Edits to a minibinder against the DNA polymerase III epsilon chain

The binder covered a largely helical surface of the Salinibacter DNA polymerase III epsilon chain, where charged side chains border nonpolar ones. All structures and binding outcomes here were computed, not measured.

Target sequence: MRPVPRSRPKTRPAAGRGRHARLRSRLDRTPPINHPCSAMDVFLDTETTGSGPQDAVIELGVVAAQGEVLLHTLVAPLAPVTRGARRVHGITDEELADAPPFPTVADRLDTVLADAECVWTFGPTYDRRMLLQTAALAECPETHRRIQDSTWRDLQPDATRVLGDAERVALTDAAKRLDVSIPTEGHHHRALYDAKLARRVWTSVRRPASG

Starting binder sequence: EEEDDLMVFALLIGLAMQALEAGSDRRVRYFYELAMELPPSAAEAYERDPENARKVEAVRAYKERIERQ

Here is the predicted structure of the unmutated complex.
């Protein structure tokens, strides 16, 4: 009894599968909803002085795909903190008084970004823009280039689609509806907390429900 | 996105102009080089305003003069 042959039993070339798989994996870094988890992906969030063209980062949080905190720091402000921004994150001038300057933070950020496959954020690439602005204002061109050359992905459209929403879903709403909330002491809108929350949302939306 | 790249481009050209006025050849060079490394659509959007196009040309001309020394 002869098994029914597959329509193309030798359709995959064996040669180059190892090298081509790595190259194709890098070329496939544009994320569909079912993009494979990469152990080298990171989740990044910032708090800023404001969202304008002269504003800069004052808090940075970066979490690995496995949940490790790779970087969490305040950053000395390069612009006054706007009233609107302070209302969101609550970071005070007293907390910022002894924060390290961006060039010091940039050394640590360079290391994290050099090892990252993708940098995930929740929301449009405002964190990318704010980091580029901060690196420019702080005169850190090497870090500016590394930020620009990194692969940035926005998780918000994926979460919105998975939840079936017509409009962009907020991070805390997505986490609540996906049942991946983190217990809080009222620290929502802080960079590390939000980066941790984004990672948990990402894990949930990239794995279809098995059952 | 395109708006974000435009905002960063605008900042870098502004910083390059400030450096030009201060006579800092090193800072003019690297702010301009960073600006030109952004996607070309950022420069195209910025330069649609003739005043902005004049700023980019002023920085470019200055940089070329220093490099031809």
């Amino acid at each position: 009894m002869r098994p029914v042959p597959r329509s193309r039993p030798k359709t995959r070339p064996a040669a180059g599968r190892g090298r081509h798989a790595r190259l194709r994996s890098r070329l496939d870094r544009t994320p569909p909803i079912n993009h494979p988890c990469s152990a080298m992906d990171v989740f990044l969030d910032t708090e800023t002085t404001g969202s304008g063209p002269q504003d800069a980062v004052i808090e940075l949080g970066v979490v690995a795909a496995q949940g490790e905190v790779l970087l969490h720091t305040l950053v000395a402000p390069l612009a006054p903190v706007t009233r609107g921004a302070r209302r969101v994150h609550g970071i005070t001038d007293e907390e910022l008084a002894d924060a390290p300057p961006f060039p010091t933070v940039a050394d640590r950020l360079d290391t994290v970004l050099a090892d990252a496959e993708c940098v995930w954020t929740f929301g449009p690439t405002y964190d990318r823009r704010m980091l580029l602005q901060t690196a420019a204002l702080a005169e850190c061109p090497e870090t500016h280039r590394r930020i620009q050359d990194s692969t940035w992905r926005d998780l918000q459209p994926d979460a919105t689609r998975v939840l079936g929403d017509a409009e962009r879903v907020a991070l805390t709403d997505a986490a609540k509806r996906l049942d991946v909330s983190i217990p809080t002491e009222g620290h929502h809108h802080r960079a590390l907390y939000d980066a941790k929350l984004a990672r948990r949302v990402w894990t949930s939306v990239r794995r279809p429900a098995s059952g | 996105e395109e708006e974000d790249d435009l905002m960063v481009f605008a900042l870098l050209i502004g910083l390059a102009m400030q450096a030009l006025e201060a006579g800092s050849d090193r800072r003019v060079r690297y702010f301009y080089e960073l600006a030109m490394e952004l996607p070309p659509s950022a420069a195209e959007a910025y330069e649609r305003d003739p005043e902005n196009a004049r700023k980019v040309e002023a920085v470019r001309a200055y940089k070329e003069r220093i490099e031809r020394q």

The first helix of the 69-residue binder lay along the target's Arg128, Arg129, Leu132, Gln133, Ala136 and Leu137. Its second helix crossed the target's Glu139, Pro141, His144, Arg145 and Gln148. Each mutant was made from, and compared with, the reference, meaning the leading design at that point.

The first mutant carried Y30M. The binder's Tyr30, in the second helix, had hydrogen-bonded to the target's Glu139 and rested against Pro141. The edit was a large predicted loss for binding, and no reliable complex emerged. Methionine lacks the hydroxyl and the ring, either of which may have mattered in this setting.

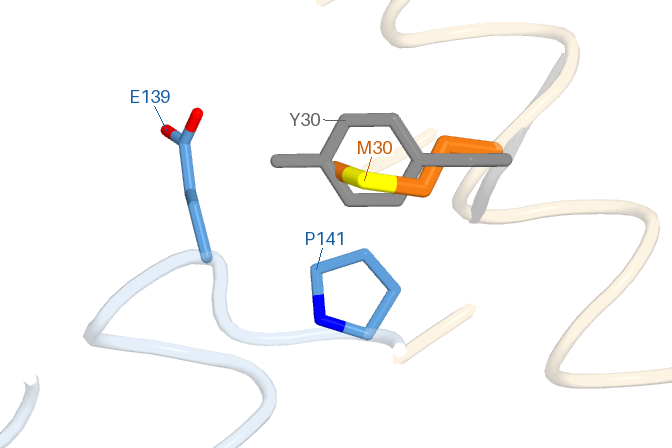
Y30M overlaid on the reference pose near the target's Glu139 and Pro141, with the old side chain gray, the new one orange and target residues blue. Each close-up shows one of several predicted models, with close polar atoms joined by dashes; only those that persist from model to model count as bonds in the text.

Y30H came with E33D, which shortened a binder glutamate paired with the target's Arg145. This variant lost much of its predicted affinity and could not be placed with certainty. Both new side chains have less reach, so either might have fallen short of its partner.

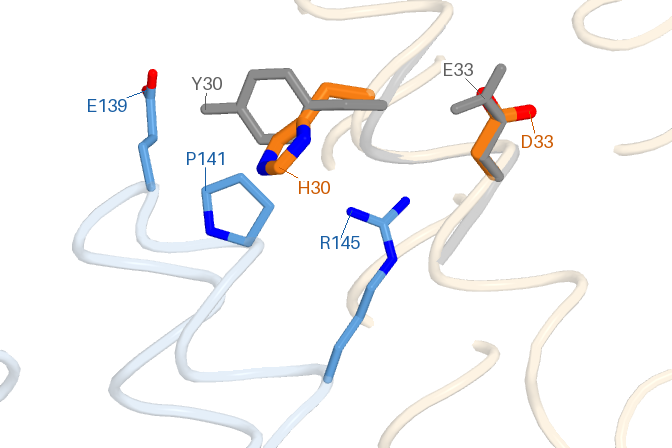
Y30H and E33D overlaid on the reference pose, with the target's Glu139, Pro141 and Arg145.

E1L and L34E changed the binder's Glu1, whose backbone hydrogen-bonded to the target's Thr125, and Leu34, which nestled among the target's Pro141, His144 and Arg145. The pair appeared to impair predicted binding severely, leaving the pose unresolved. Burying a carboxylate in place of leucine is a plausible cost, though E1L may have contributed.

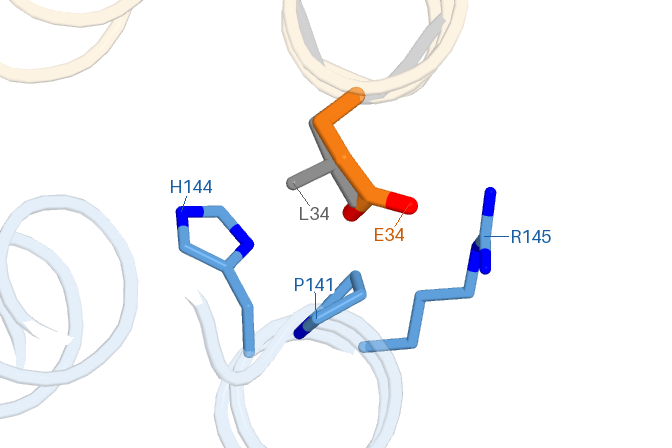
L34E overlaid on the reference pose, with the target's Pro141, His144 and Arg145.

Y30L put a branched aliphatic side chain in place of the tyrosine beside the target's Glu139 and Pro141. It was a large loss for predicted binding, with no dependable complex. The starting design seemed to rely on something tyrosine supplied, perhaps its hydrogen bond.

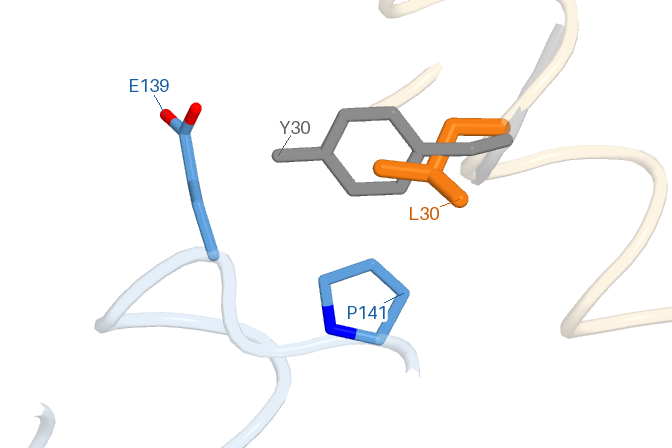
Y30L overlaid on the reference pose, with the target's Glu139 and Pro141.

L38F altered a binder loop residue just past the second helix, which had only grazed the target's Gln148. The variant gained predicted affinity and became the reference. Phe38 lay against the target's His144 and Gln148, suggesting that the ring covered surface leucine could not reach. Elsewhere, the binder's Arg26 formed a salt bridge with the target's Glu139, and Tyr30 bonded to the backbone of the target's Ala136. The binder's Leu11 replaced Met7 against the target's Pro53 and left Leu137, while its Leu15 left Ala136.

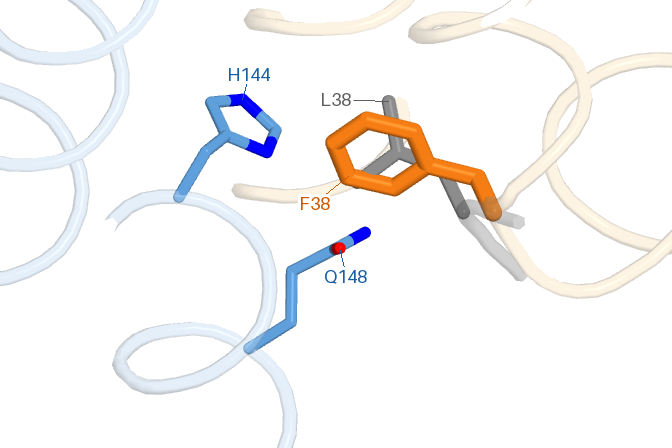
L38F with the target's His144 and Gln148.

D4E, L15V and L34F came together. The binder's Asp4 had hydrogen-bonded to the target's Thr125, Leu15 had touched Leu137, and Leu34 had met Ala136, Pro141 and His144. In the model, the edits appeared to impair binding greatly, and no settled pose remained. Each kept its chemical class but changed size, hinting that fit mattered at one or more of these sites.

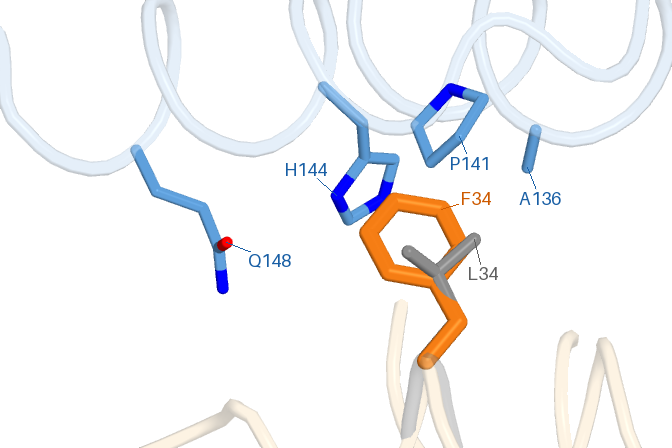
L34F overlaid on the reference pose, with the target's Ala136, Pro141, His144 and Gln148.

L15Y and F31L replaced the binder's Leu15, against the target's Leu137, and Phe31, which brushed the target's Ala136. Together they were a large predicted loss, without a credible complex. Tyrosine may have crowded the first site, or the smaller leucine may have left a gap at the second.

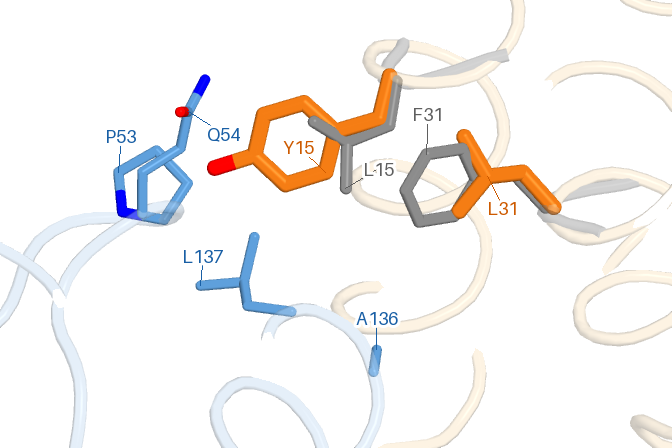
L15Y and F31L overlaid on the reference pose, with the target's Pro53, Gln54, Ala136 and Leu137.

The next mutant combined L11M, R26K and L34Q. The binder's Leu11 had touched the target's Pro53 and Gln133, Arg26 had paired with Glu139, and Leu34 had sat by Ala136, Pro141 and His144. Predicted affinity fell steeply, and the binder's placement became uncertain. The first two edits were conservative, making the polar amide at position 34 a suspect, though it was not isolated.

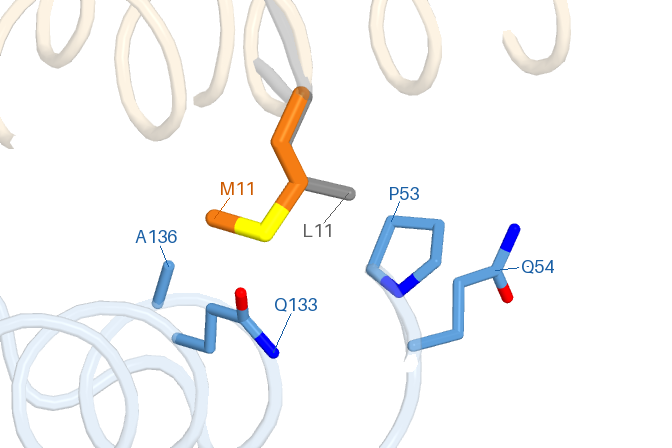
L11M overlaid on the reference pose, with the target's Pro53, Gln54, Gln133 and Ala136.

D4M and L11E changed first-helix residues that had bonded to the target's Thr125 and leaned on its Pro53 and Gln133, respectively. They appeared to impair predicted binding badly, yielding no trustworthy pose. Either removing an acid near the target's arginines or adding one at a packing position could explain this.

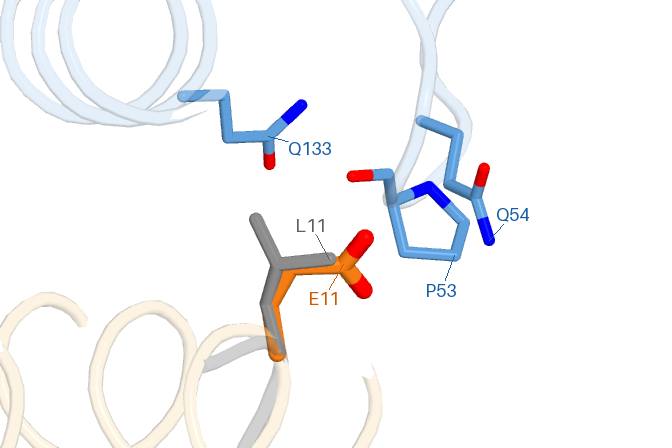
L11E overlaid on the reference pose, with the target's Pro53, Gln54 and Gln133.

I66L changed a residue in the binder's fourth helix that had no persistent contact with the target. It was roughly binding-neutral in the prediction and was not kept. Leucine made no lasting contact either, as suits a mild swap away from the interface.

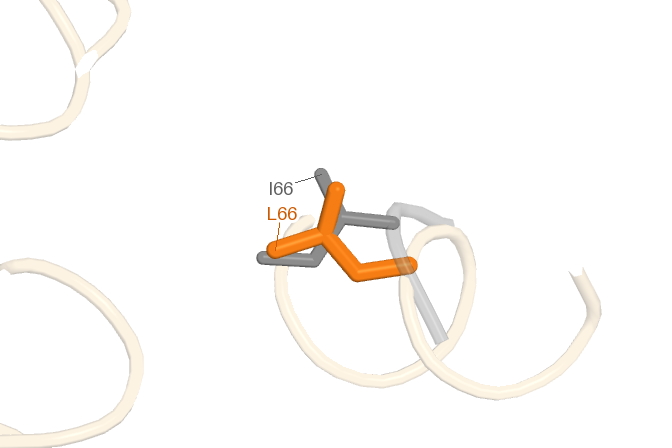
I66L, with no target residue near enough to draw.

D5N was paired with Y30M. The binder's Asp5 had formed a salt bridge with the target's Arg128, while Tyr30 had bonded to the Ala136 backbone and covered Glu139 and Pro141. This variant gained predicted affinity and became the reference. Asn5 hydrogen-bonded to Arg128, and Met30 still covered Glu139 and Pro141. The binder's Leu11, Leu15 and Arg27 picked up contacts with the target's Leu137, Ala136 and Glu139, respectively, while Leu11 left Pro53 and Leu34 left Ala136. Y30M alone had fared badly in the starting design, so its effect apparently depended on context. Phe38, Asn5 or both may have made tyrosine dispensable.

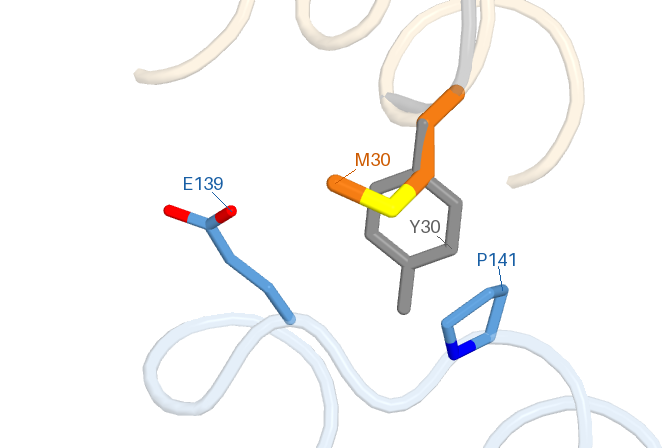
Y30M with the target's Glu139 and Pro141, the previous binder overlaid on the new pose.

E1M, F31Y and I66L followed. The binder's Glu1 had skimmed the target's Thr125, Phe31 had rested on Glu139, and Ile66 had no regular partner. The edits appeared to improve predicted binding, and all were carried into the reference. Met1 lay along the target's Arg128, Tyr31 contacted Ala136 and hydrogen-bonded to its backbone, and the binder's Glu33 regained its salt bridge with Arg145. Tyr31 thus reached the residue whose backbone Tyr30 had once bound. Since I66L had been neutral alone, the gain probably came from one or both of the other edits.

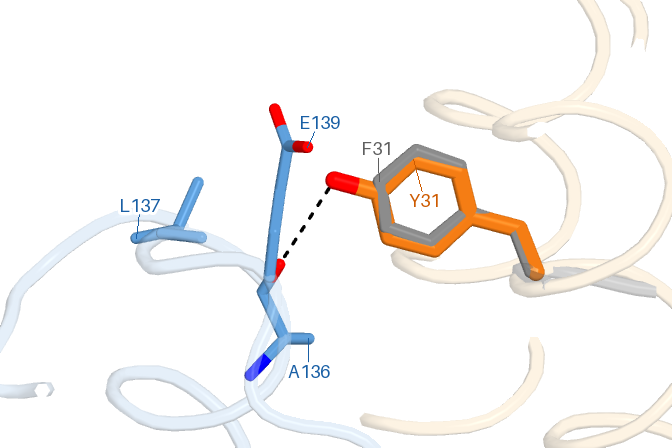
F31Y with the target's Ala136, Leu137 and Glu139, the previous binder overlaid on the new pose.

M1R and P39V replaced the binder's Met1, against the target's Arg128, and Pro39, a loop residue in faint contact with Gln148. They were a large loss for predicted binding, and no convincing complex formed. Arg1 may have been repelled by Arg128, or losing proline may have loosened the loop holding Phe38.

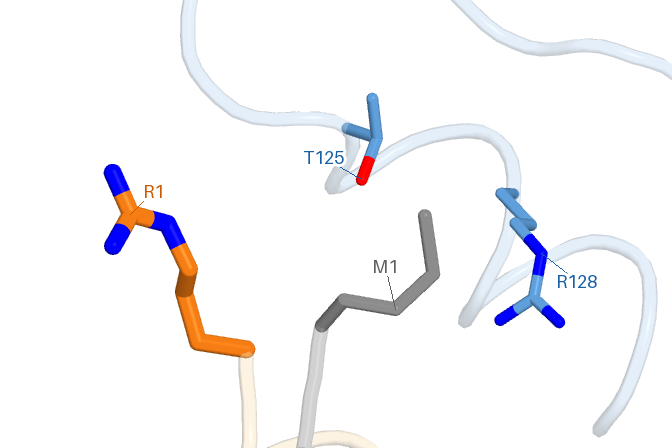
M1R overlaid on the reference pose, with the target's Thr125 and Arg128.

P39Q came with E44N, in the binder's third helix. Pro39 had just reached the target's Gln148, and Glu44 had no stable partner. The variant lost predicted affinity sharply and had no well-defined pose. Such sparse contacts do not explain the result, although a second loss involving Pro39 hinted at a role in loop shape.

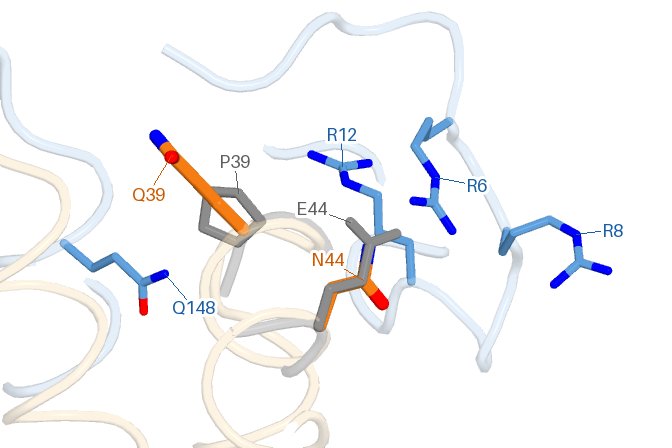
P39Q and E44N overlaid on the reference pose, with the target's Arg6, Arg8, Arg12 and Gln148.

R48T changed a third-helix residue with no consistent target contact. It appeared to have essentially no effect on predicted binding, and the reference stayed. Thr48 likewise found no partner, so this charge seemed unimportant for binding.

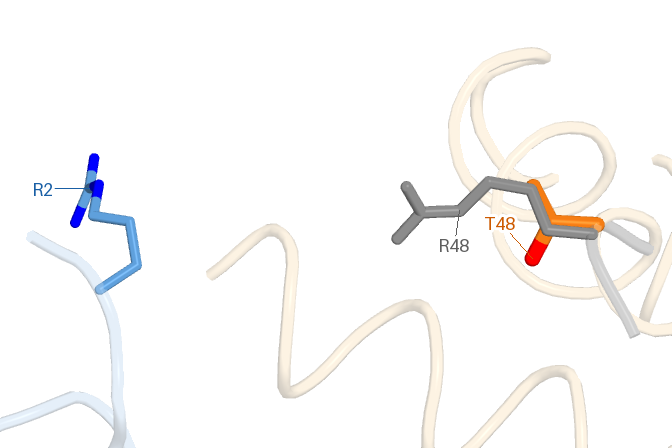
R48T with the target's Arg2.

E2N, D4E and E37Q were made together. The binder's Glu2 had no fixed partner, Asp4 was salt-bridged to the target's Arg129, and Glu37 was salt-bridged to Arg145. The combination was a large predicted loss, and the pose shifted. Glu4 and Gln37 still touched their arginines, and the backbone bond from position 37 to the target's Gln148 survived, but both salt bridges disappeared. The binder's Met7 also left the target's Pro53, Leu15 left Ala136, and Tyr31 lost its hydrogen bond. The salt bridges may have helped hold both helices in register, though no single edit could be blamed.

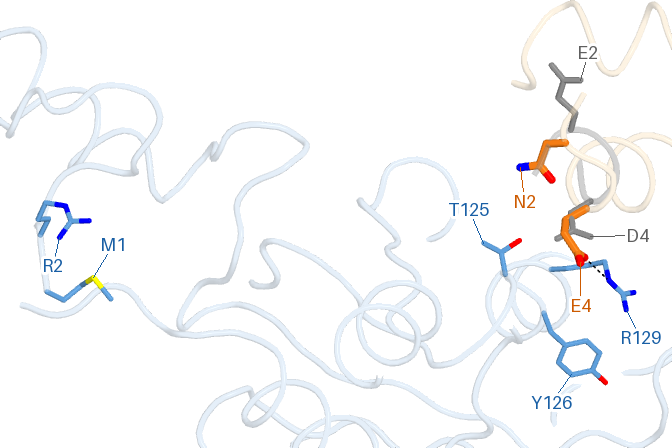
D4E and E2N with the target's Met1, Arg2, Thr125, Tyr126 and Arg129.

The best design overall carried E1M, D5N, Y30M, F31Y, L38F and I66L. Its predicted binding was far better than that of the starting design, and its interface was modelled with confidence.

Final binder sequence: MEEDNLMVFALLIGLAMQALEAGSDRRVRMYYELAMEFPPSAAEAYERDPENARKVEAVRAYKERLERQ

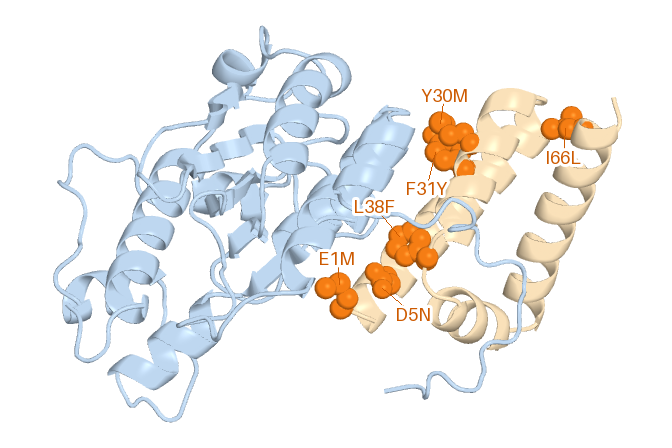
The final complex, with the target pale blue, the binder pale orange and side chains that differ from the start as orange spheres.

The predictions favored nonpolar packing flanked by well-placed charges. On the binder's first helix, Met7, Val8, Leu11 and Leu15 covered the target's Pro53 and its helix from Arg129 to Leu137. Asp4 paired with the target's Arg129, while the uncharged side chains of Met1 and Asn5 sufficed beside Arg128. On the second helix, Arg26 paired with the target's Glu139, Glu33 and Glu37 paired with Arg145, and Leu34 filled the space by Pro141 and His144.

The clearest single preference was for phenylalanine at binder position 38, against the target's His144 and Gln148. Every reference also had a tyrosine bonded to the target's Glu139 or Ala136, except the one in which Met30 first appeared, and the best design placed it at position 31. The predictions disfavored replacing Tyr30 in the otherwise unchanged starting design. They also disfavored mutants that altered Asp4, Leu11, Leu15, Leu34 or Pro39, neutralized Glu37, or put arginine at position 1, although those edits always came in combination and remain cautions rather than isolated effects.